Scientist: The surface our nanobody covers is a stretch of helices, strands and loops on a MoaD/ThiS family protein from Chloroflexota.

The target sequence is MAIIVILPNALRPHAAYNERVFLEAATAEEAVTKLLARYPALETRLPSNLDSPPHGVALYRNGKDLRTLQGLATPLQNDDRLSIIVPEGDL

The starting nanobody, numbered sequentially rather than by an antibody scheme, is QVQLVESGGGLVQAGGSLRLSCTASGRTSSIFLMAWFRQAPGKEREFLATVSLTLGITYYMDSVKGRFTISRDKGKNTVYLQMDSLKPEDTAVYYCTAYEFGYYLTKYWGQGTQVTVSS

Predicted structure:
Amino acid sequence: MAIIVILPNALRPHAAYNERVFLEAATAEEAVTKLLARYPALETRLPSNLDSPPHGVALYRNGKDLRTLQGLATPLQNDDRLSIIVPEGDL
Amino acid sequence: QVQLVESGGGLVQAGGSLRLSCTASGRTSSIFLMAWFRQAPGKEREFLATVSLTLGITYYMDSVKGRFTISRDKGKNTVYLQMDSLKPEDTAVYYCTAYEFGYYLTKYWGQGTQVTVSS
């Protein structure tokens, strides 16, 4: 499935300044794995348990939180948008 | 909570080999990706290699391609870094990382294991 990953502003410099990354993926898990493999610089810039305050990023498919779907097993279809959201402020 | 424990570090002669292992424990059911980094004295942490625990896909930085091999246990929560043809420049603290998807997509770091390569 040809899908579009939407990157938040903070991550774009580490993905060759792309706001949208086009990937072939059948699930959200495959999409994230391929994204990180294509742009290894993201590995050093993603929020982690070492941040203060510690936090992660949220994942949405077509505006819906993956946790309300099937998590990383959520199936993807052609032209689906997978959004990576860096929570702001109160984490 | 996820805890990562690296092991297998030590002192080795140049040209030698070493195998690092990393085991994830705690709430590990959502871990899907694990990776290795290193940090030499006075340098920034350097990404080395990653492996998907479910897909088996691997990726290597050019600096270690051909010398280092990342692999995983069929049990899913242990990964290895086989390091061959070691050089003094490989001297560093080696860190394991893991990604899980629970409330958020979250990255965890281990405490590190020292590798020292002598000439």

Colleague: The binder's CDR1, CDR2 and framework meet the target's helices, while CDR3 reaches across to its strands and loops. Every structure and binding effect we discuss is computed, not measured.

Scientist: Assume Leu55→Arg, Phe101→Met and Gly102→Phe are introduced in the binder. Is binding predicted to drop?

Colleague: Yes, it's predicted to drop. Originally, Leu55 in CDR2 rests on the target's Glu30 and Thr33. In CDR3, Phe101 fills a largely hydrophobic patch formed by the target's Leu59, Leu66, Arg67, Gly71 and Leu72, and Gly102 grazes that arginine. The variant has no reliable placement on the target, so the cause is unclear.

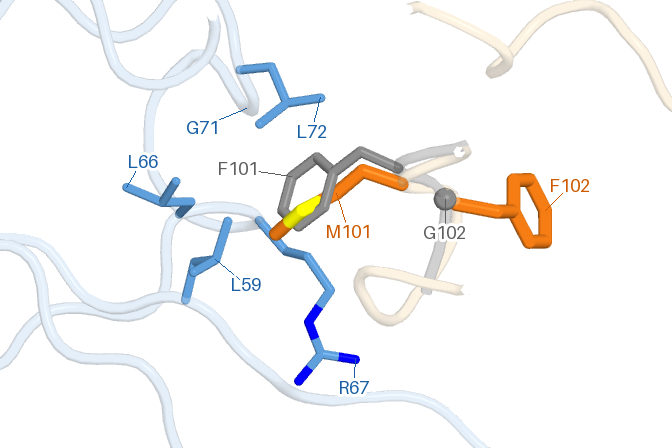
Phe101→Met and Gly102→Phe near the target's Leu59, Leu66, Arg67 and Leu72, with old side chains gray, new ones orange and target residues blue. In every panel, a dashed line is a polar contact in that particular model; the text counts only contacts that most of the models share.

Scientist: Do Phe101→Ile and Tyr108→Gly disrupt association?

Colleague: Yes, predicted association suffers. They remove the ring from that patch and the CDR3 tyrosine that lies against the target's Asn49. Again the binding arrangement is uncertain, and either loss could matter.

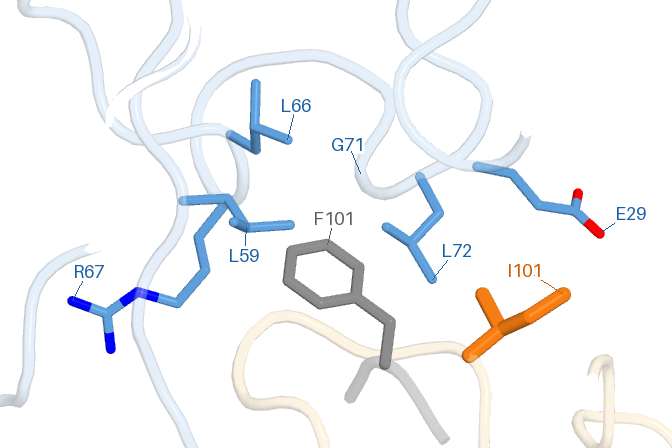
Phe101→Ile beside the target's Leu59, Leu66, Arg67 and Leu72.

Scientist: Do Tyr99→Leu and Phe101→Tyr strengthen the binder's hold?

Colleague: Yes, predicted binding strengthens greatly, and this becomes the running best. Tyr99 in CDR3 contacts the target's Leu36, Glu43 and Leu46, hydrogen-bonding to the glutamate, whereas leucine only brushes them. Tyr101 keeps the patch contacts except Arg67. The binder's Lys107 and Trp109 now settle against the target's Glu43 and Thr44, respectively. A smaller residue 99 may let them approach, but the two replacements can't be credited separately.

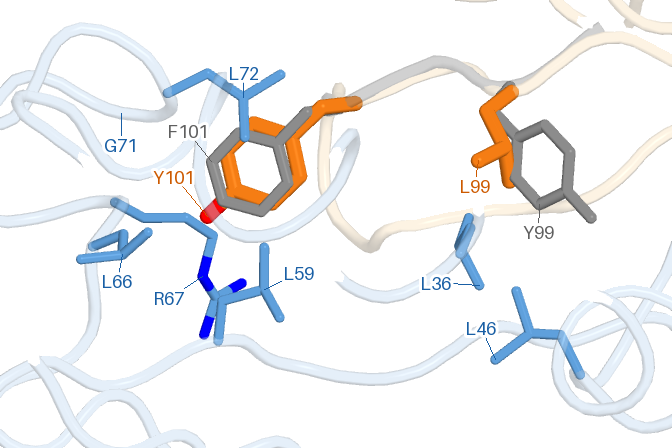
Tyr99→Leu and Phe101→Tyr with the target's Leu36, Leu46, Leu59, Leu66 and Leu72.

Scientist: Does a variant with Tyr101→Phe and Leu105→Asp retain, exceed or fall short of the running best's binding?

Colleague: It's predicted to fall short. The ring trades the target's Leu66 and Gly71 for Val32 and Val57. Leu105 in CDR3 pairs backbone to backbone with the target's Val57, but aspartate loses that bond, and the binder's Tyr104 loses most of its contacts. A charge plausibly suits this nonpolar strand edge poorly.

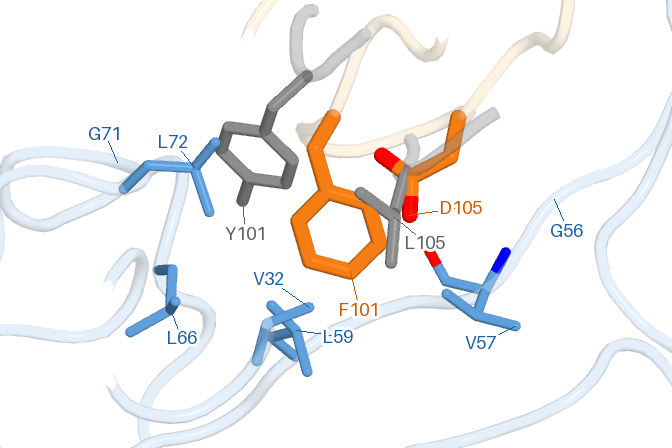
Tyr101→Phe and Leu105→Asp around the target's Val32, Val57, Leu59 and Leu72.

Scientist: Suppose I claim Tyr103→Arg makes a better binder. Do you agree?

Colleague: I disagree; the predictions are about equal, so tyrosine stays. This CDR3 residue hardly meets the target's Arg67. Arginine brings a like charge close, apparently at little cost, perhaps because both side chains can move apart.

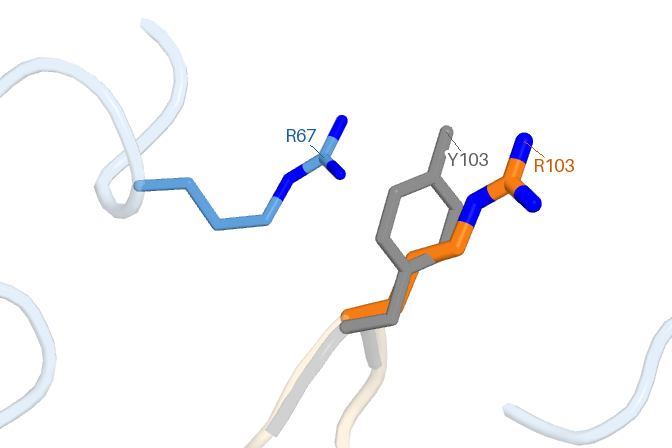
Tyr103→Arg next to the target's Arg67.

Scientist: Does binding survive Phe32→Asn intact?

Colleague: No, it's predicted to weaken. This CDR1 ring covers the target's Glu29, Val32 and Leu72, while asparagine reaches only Leu72. As the sole replacement, it suggests that a small polar group can't substitute for a broad hydrophobic face here.

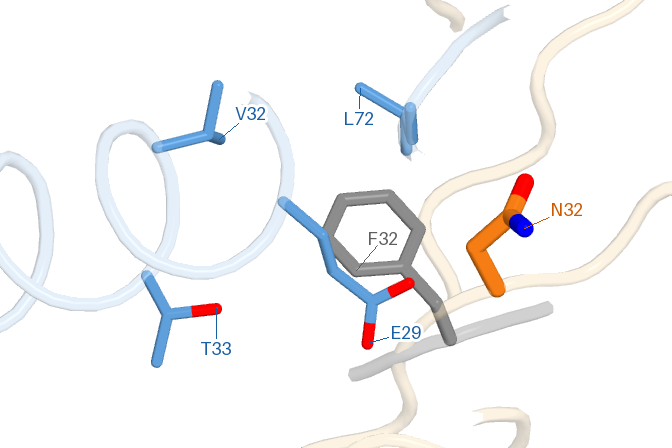
Phe32→Asn facing the target's Glu29, Val32 and Leu72.

Scientist: With Phe32→Val, Tyr59→Lys and Leu99→Ile, should we expect binding to drop?

Colleague: Yes, a drop is predicted. Valine also keeps only the target's Leu72, so hydrophobicity without reach may be insufficient. Residue 59 in CDR2 shifts from the target's Thr33 and Ala37 to Ala37 and Pro40. Ile99 presses on the target's Glu43, whose salt bridge to the binder's Lys107 disappears. Any of these could contribute.

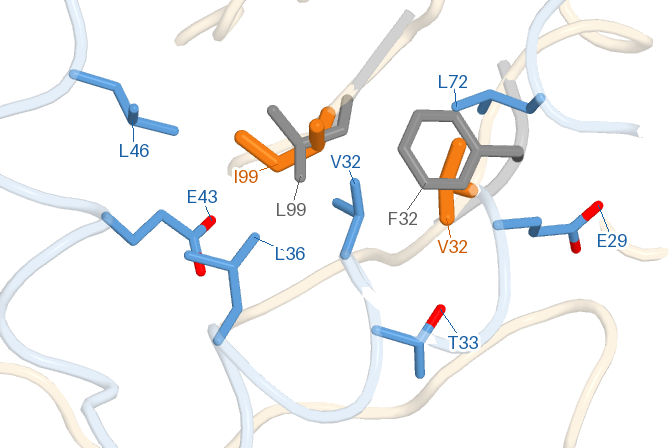
Phe32→Val and Leu99→Ile with the target's Val32, Glu43, Leu46 and Leu72.

Scientist: Is association disrupted by Tyr59→Val and Leu105→Tyr?

Colleague: Yes, severely in the prediction. Val59 likewise exchanges the target's Thr33 for Pro40. Tyr105 spreads over the target's Val32, Val57 and Leu59 but loses the backbone bond to Val57. That pairing also vanishes with aspartate, which suggests it matters more than extra side-chain contact, though neither variant isolates it.

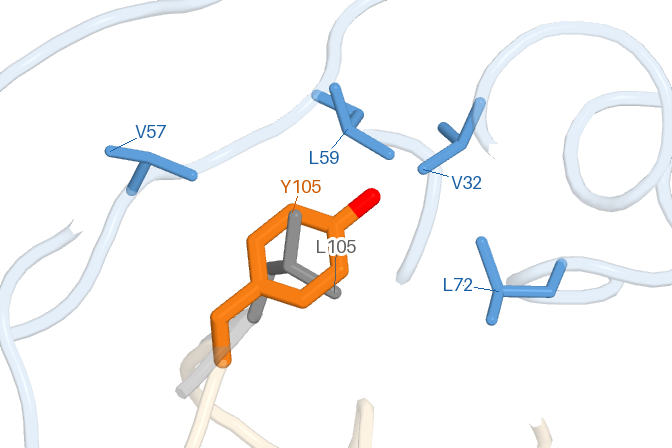
Leu105→Tyr against the target's Val32, Val57 and Leu59.

Scientist: Do Tyr59→Phe and Gly102→Ser tighten the hold?

Colleague: No, predicted binding stays roughly level, and neither is kept. Phe59 leaves the target's Thr33 but remains on Ala37, and serine, like glycine, only skims Arg67. The tyrosine's hydroxyl seems dispensable in this setting.

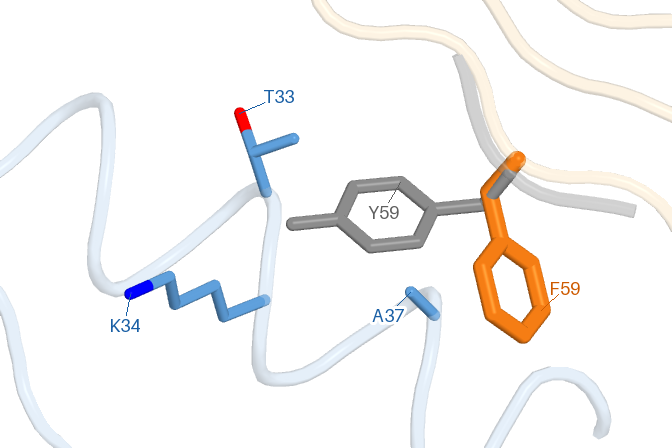
Tyr59→Phe near the target's Thr33, Lys34 and Ala37.

Scientist: How does Gly102→Glu compare with the running best?

Colleague: It retains the predicted binding, so glycine stays. Despite its opposite charge, glutamate scarcely engages the target's Arg67. The binder's Lys107 loses its salt bridge to the target's Glu43 without an evident penalty.

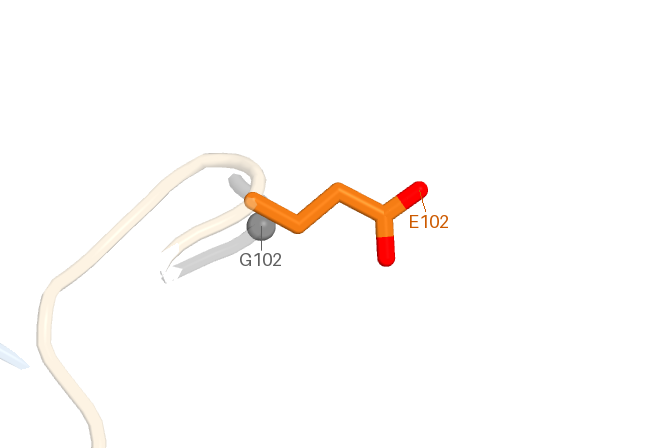
Gly102→Glu, with no target residue close enough to be drawn.

Scientist: Would you agree that Ser52→Arg with Tyr101→Asp binds better?

Colleague: No, it's predicted to bind far worse. Ser52 in CDR2 sits at the fringe of the target's Glu29 and Thr33, and Tyr101 occupies the leucine patch. The variant has no dependable bound arrangement. Putting a charge among leucines is probably costly, though the bulky arginine may contribute.

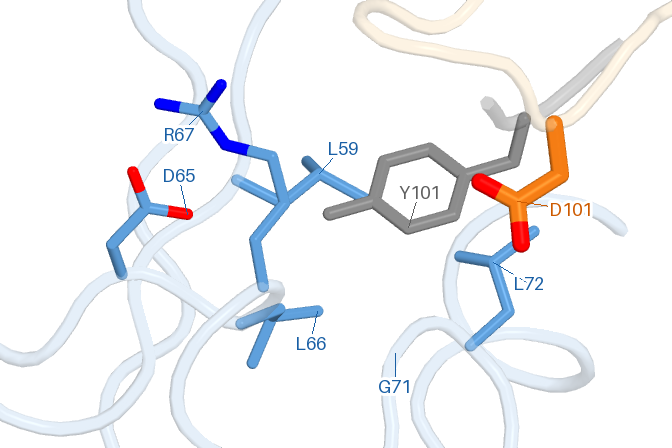
Tyr101→Asp by the target's Leu59, Asp65, Leu66 and Leu72.

Scientist: Does binding come through Tyr101→Leu, Tyr103→Arg and Tyr104→Phe intact?

Colleague: No, it weakens in the prediction. Leu101 keeps the target's Leu59 and Leu72 but misses Leu66 and Gly71. Arg103 lies against the target's like-charged Arg67, and Phe104 holds Gly56, Val57 and Pro87 but loses Ala58. Since Arg103 alone is tolerated, poorer filling of the patch is a reasonable suspect.

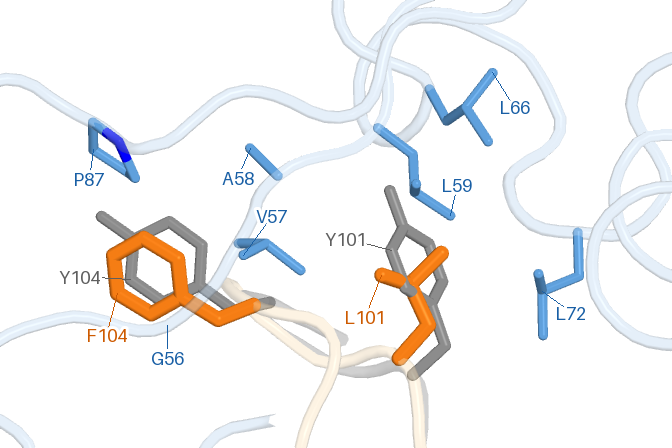
Tyr101→Leu and Tyr104→Phe with the target's Val57, Leu59, Leu72 and Pro87.

Scientist: Assume Lys107→Arg is introduced. Does predicted binding fall?

Colleague: No, it's predicted to rise, giving a new running best. Arginine keeps this CDR3 position's salt bridge to the target's Glu43, contact with Ser48 and backbone bond to Asn49. It adds hydrogen bonds to the backbones of the target's Glu43 and Pro47. Its longer side chain, with more hydrogen-bond donors, probably ties helix and loop to the binder better.

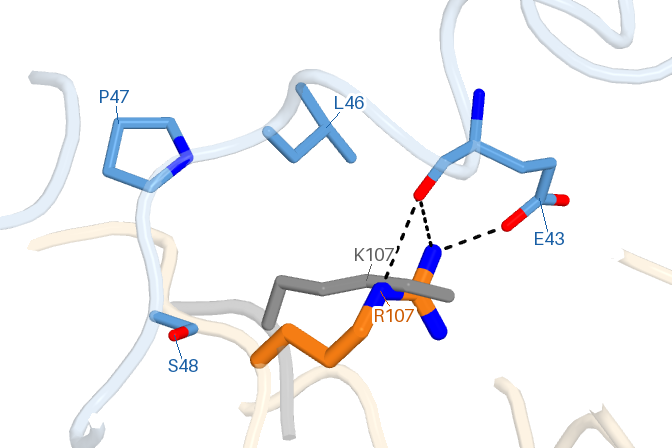
Lys107→Arg among the target's Glu43, Leu46, Pro47 and Ser48.

Scientist: Do Phe32→Trp, Ile57→Val and Tyr104→Arg disrupt association?

Colleague: Yes, the prediction is weaker. Trp32 keeps the ring's contacts and adds the target's Thr33, which CDR2 residue 57 touches before and after. Arg104 keeps tyrosine's contacts and gains a salt bridge to the target's Asp90. The binder's Thr50 loses a hydrogen bond to the target's Glu43, but the contacts don't really explain the decline.

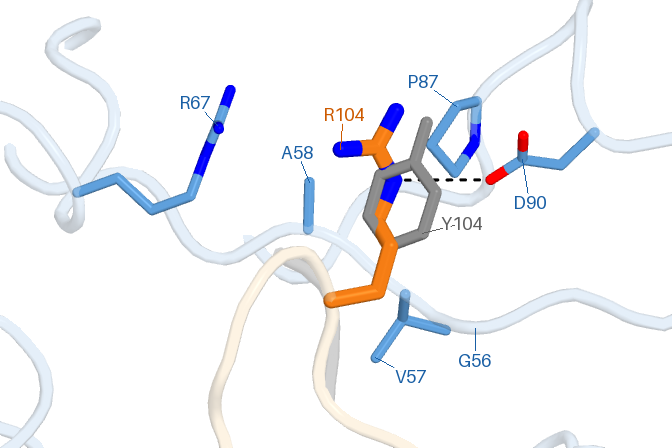
Tyr104→Arg near the target's Val57, Pro87 and Asp90.

Scientist: Do Thr54→Ser and Thr106→Tyr strengthen binding?

Colleague: No, it's predicted to get weaker. Ser54 in CDR2 keeps the hydrogen bond to the target's Glu29 but loses the packing. In CDR3, Thr106 touches only the target's Ser48, while tyrosine adds Pro47, Asn49, Pro54 and hydrogen bonds to the loop's backbone. Meanwhile the binder's Thr50, Ile57 and Tyr59 lose helix contacts, so gains on the loop may come at the helices' expense.

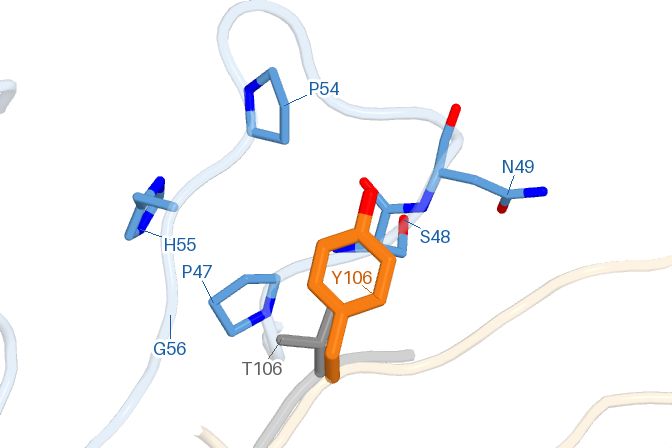
Thr106→Tyr along the target's Pro47, Ser48, Asn49 and Pro54.

Scientist: Where do Glu100→Val and Tyr104→Gly leave us relative to the running best?

Colleague: Predicted binding is retained, and neither is carried forward. CDR3 residue 100 has no lasting target contact either way. Glycine gives up most of tyrosine's contact with the target's Gly56, Val57, Ala58 and Pro87. New hydrogen bonds from the binder's Tyr103, Thr106 and Trp109 may compensate.

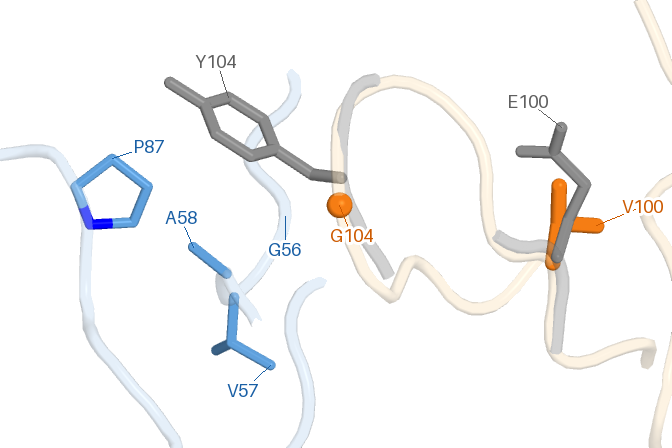
Glu100→Val and Tyr104→Gly, with the target's Gly56, Val57, Ala58 and Pro87.

Scientist: Say I claim Ser30→Gly, Ile31→Val and Leu33→Ala make a better binder. Agree or disagree?

Colleague: Agree, it's predicted to bind better and becomes the running best. CDR1 residues 30 and 31 make no persistent target contact before or after. Ala33 gives up leucine's contact with the target's Thr33, which the binder's Leu55 picks up. Smaller side chains may let the loops settle, but the contacts leave the gain largely unexplained.

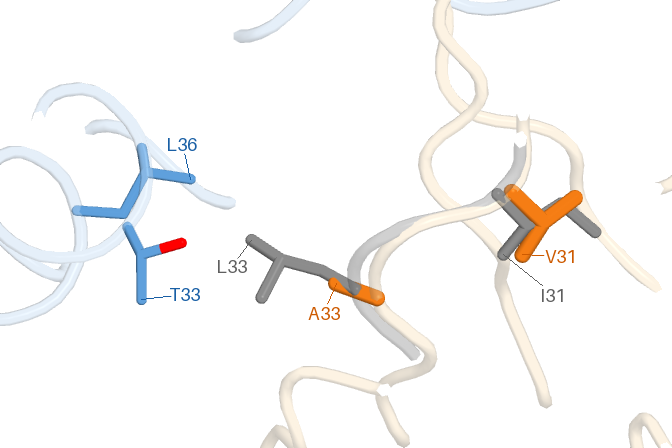
Ile31→Val and Leu33→Ala, with the target's Thr33 and Leu36.

Scientist: On that design, does binding survive Gly102→Glu?

Colleague: Yes, it's predicted to remain intact, with no clear gain, so glycine stays. A marginal contact with the target's Arg67 becomes a hydrogen bond through the glutamate's backbone, but its charge still forms no salt bridge.

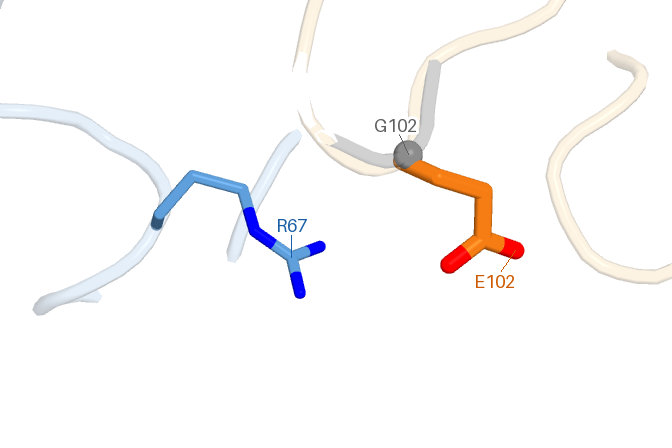
Gly102→Glu beside the target's Arg67.

Scientist: Which design is best overall?

Colleague: The one carrying Ser30→Gly, Ile31→Val, Leu33→Ala, Tyr99→Leu, Phe101→Tyr and Lys107→Arg. It has a confidently modelled interface and is predicted to bind far better than the start.

Its sequence is QVQLVESGGGLVQAGGSLRLSCTASGRTSGVFAMAWFRQAPGKEREFLATVSLTLGITYYMDSVKGRFTISRDKGKNTVYLQMDSLKPEDTAVYYCTALEYGYYLTRYWGQGTQVTVSS

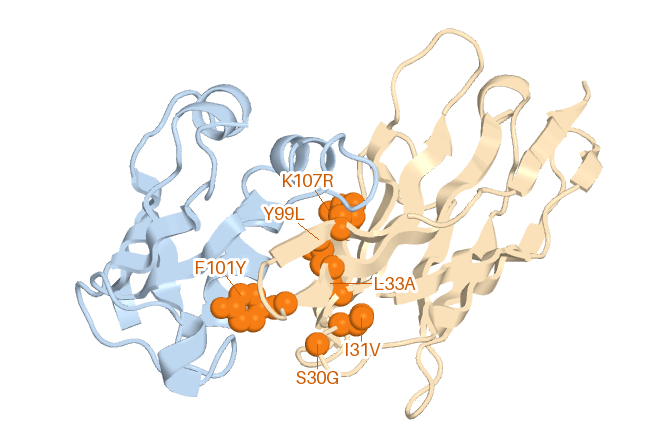
The final complex, with the target pale blue, the binder pale orange and side chains that differ from the start as orange spheres.

Scientist: So what does this target want from a binder?

Colleague: The predictions favor tyrosine at binder position 101 on the target's leucine patch, paired with leucine at 99, and phenylalanine at 32 over the target's Val32 and Leu72. They favor arginine at 107, linking the target's Glu43 to the following loop, and leucine at 105, preserving backbone pairing with the target's Val57. Smaller residues at binder positions 30, 31 and 33 are favored as a group, an aromatic ring at 59 is the safer choice, and 102 to 104 tolerate some change.

They argue against shrinking binder residue 32 and, less firmly because other replacements accompany them, against nonaromatic residues at 101 or aspartate or tyrosine at 105. Added bulk or a new salt bridge doesn't by itself promise better predicted binding.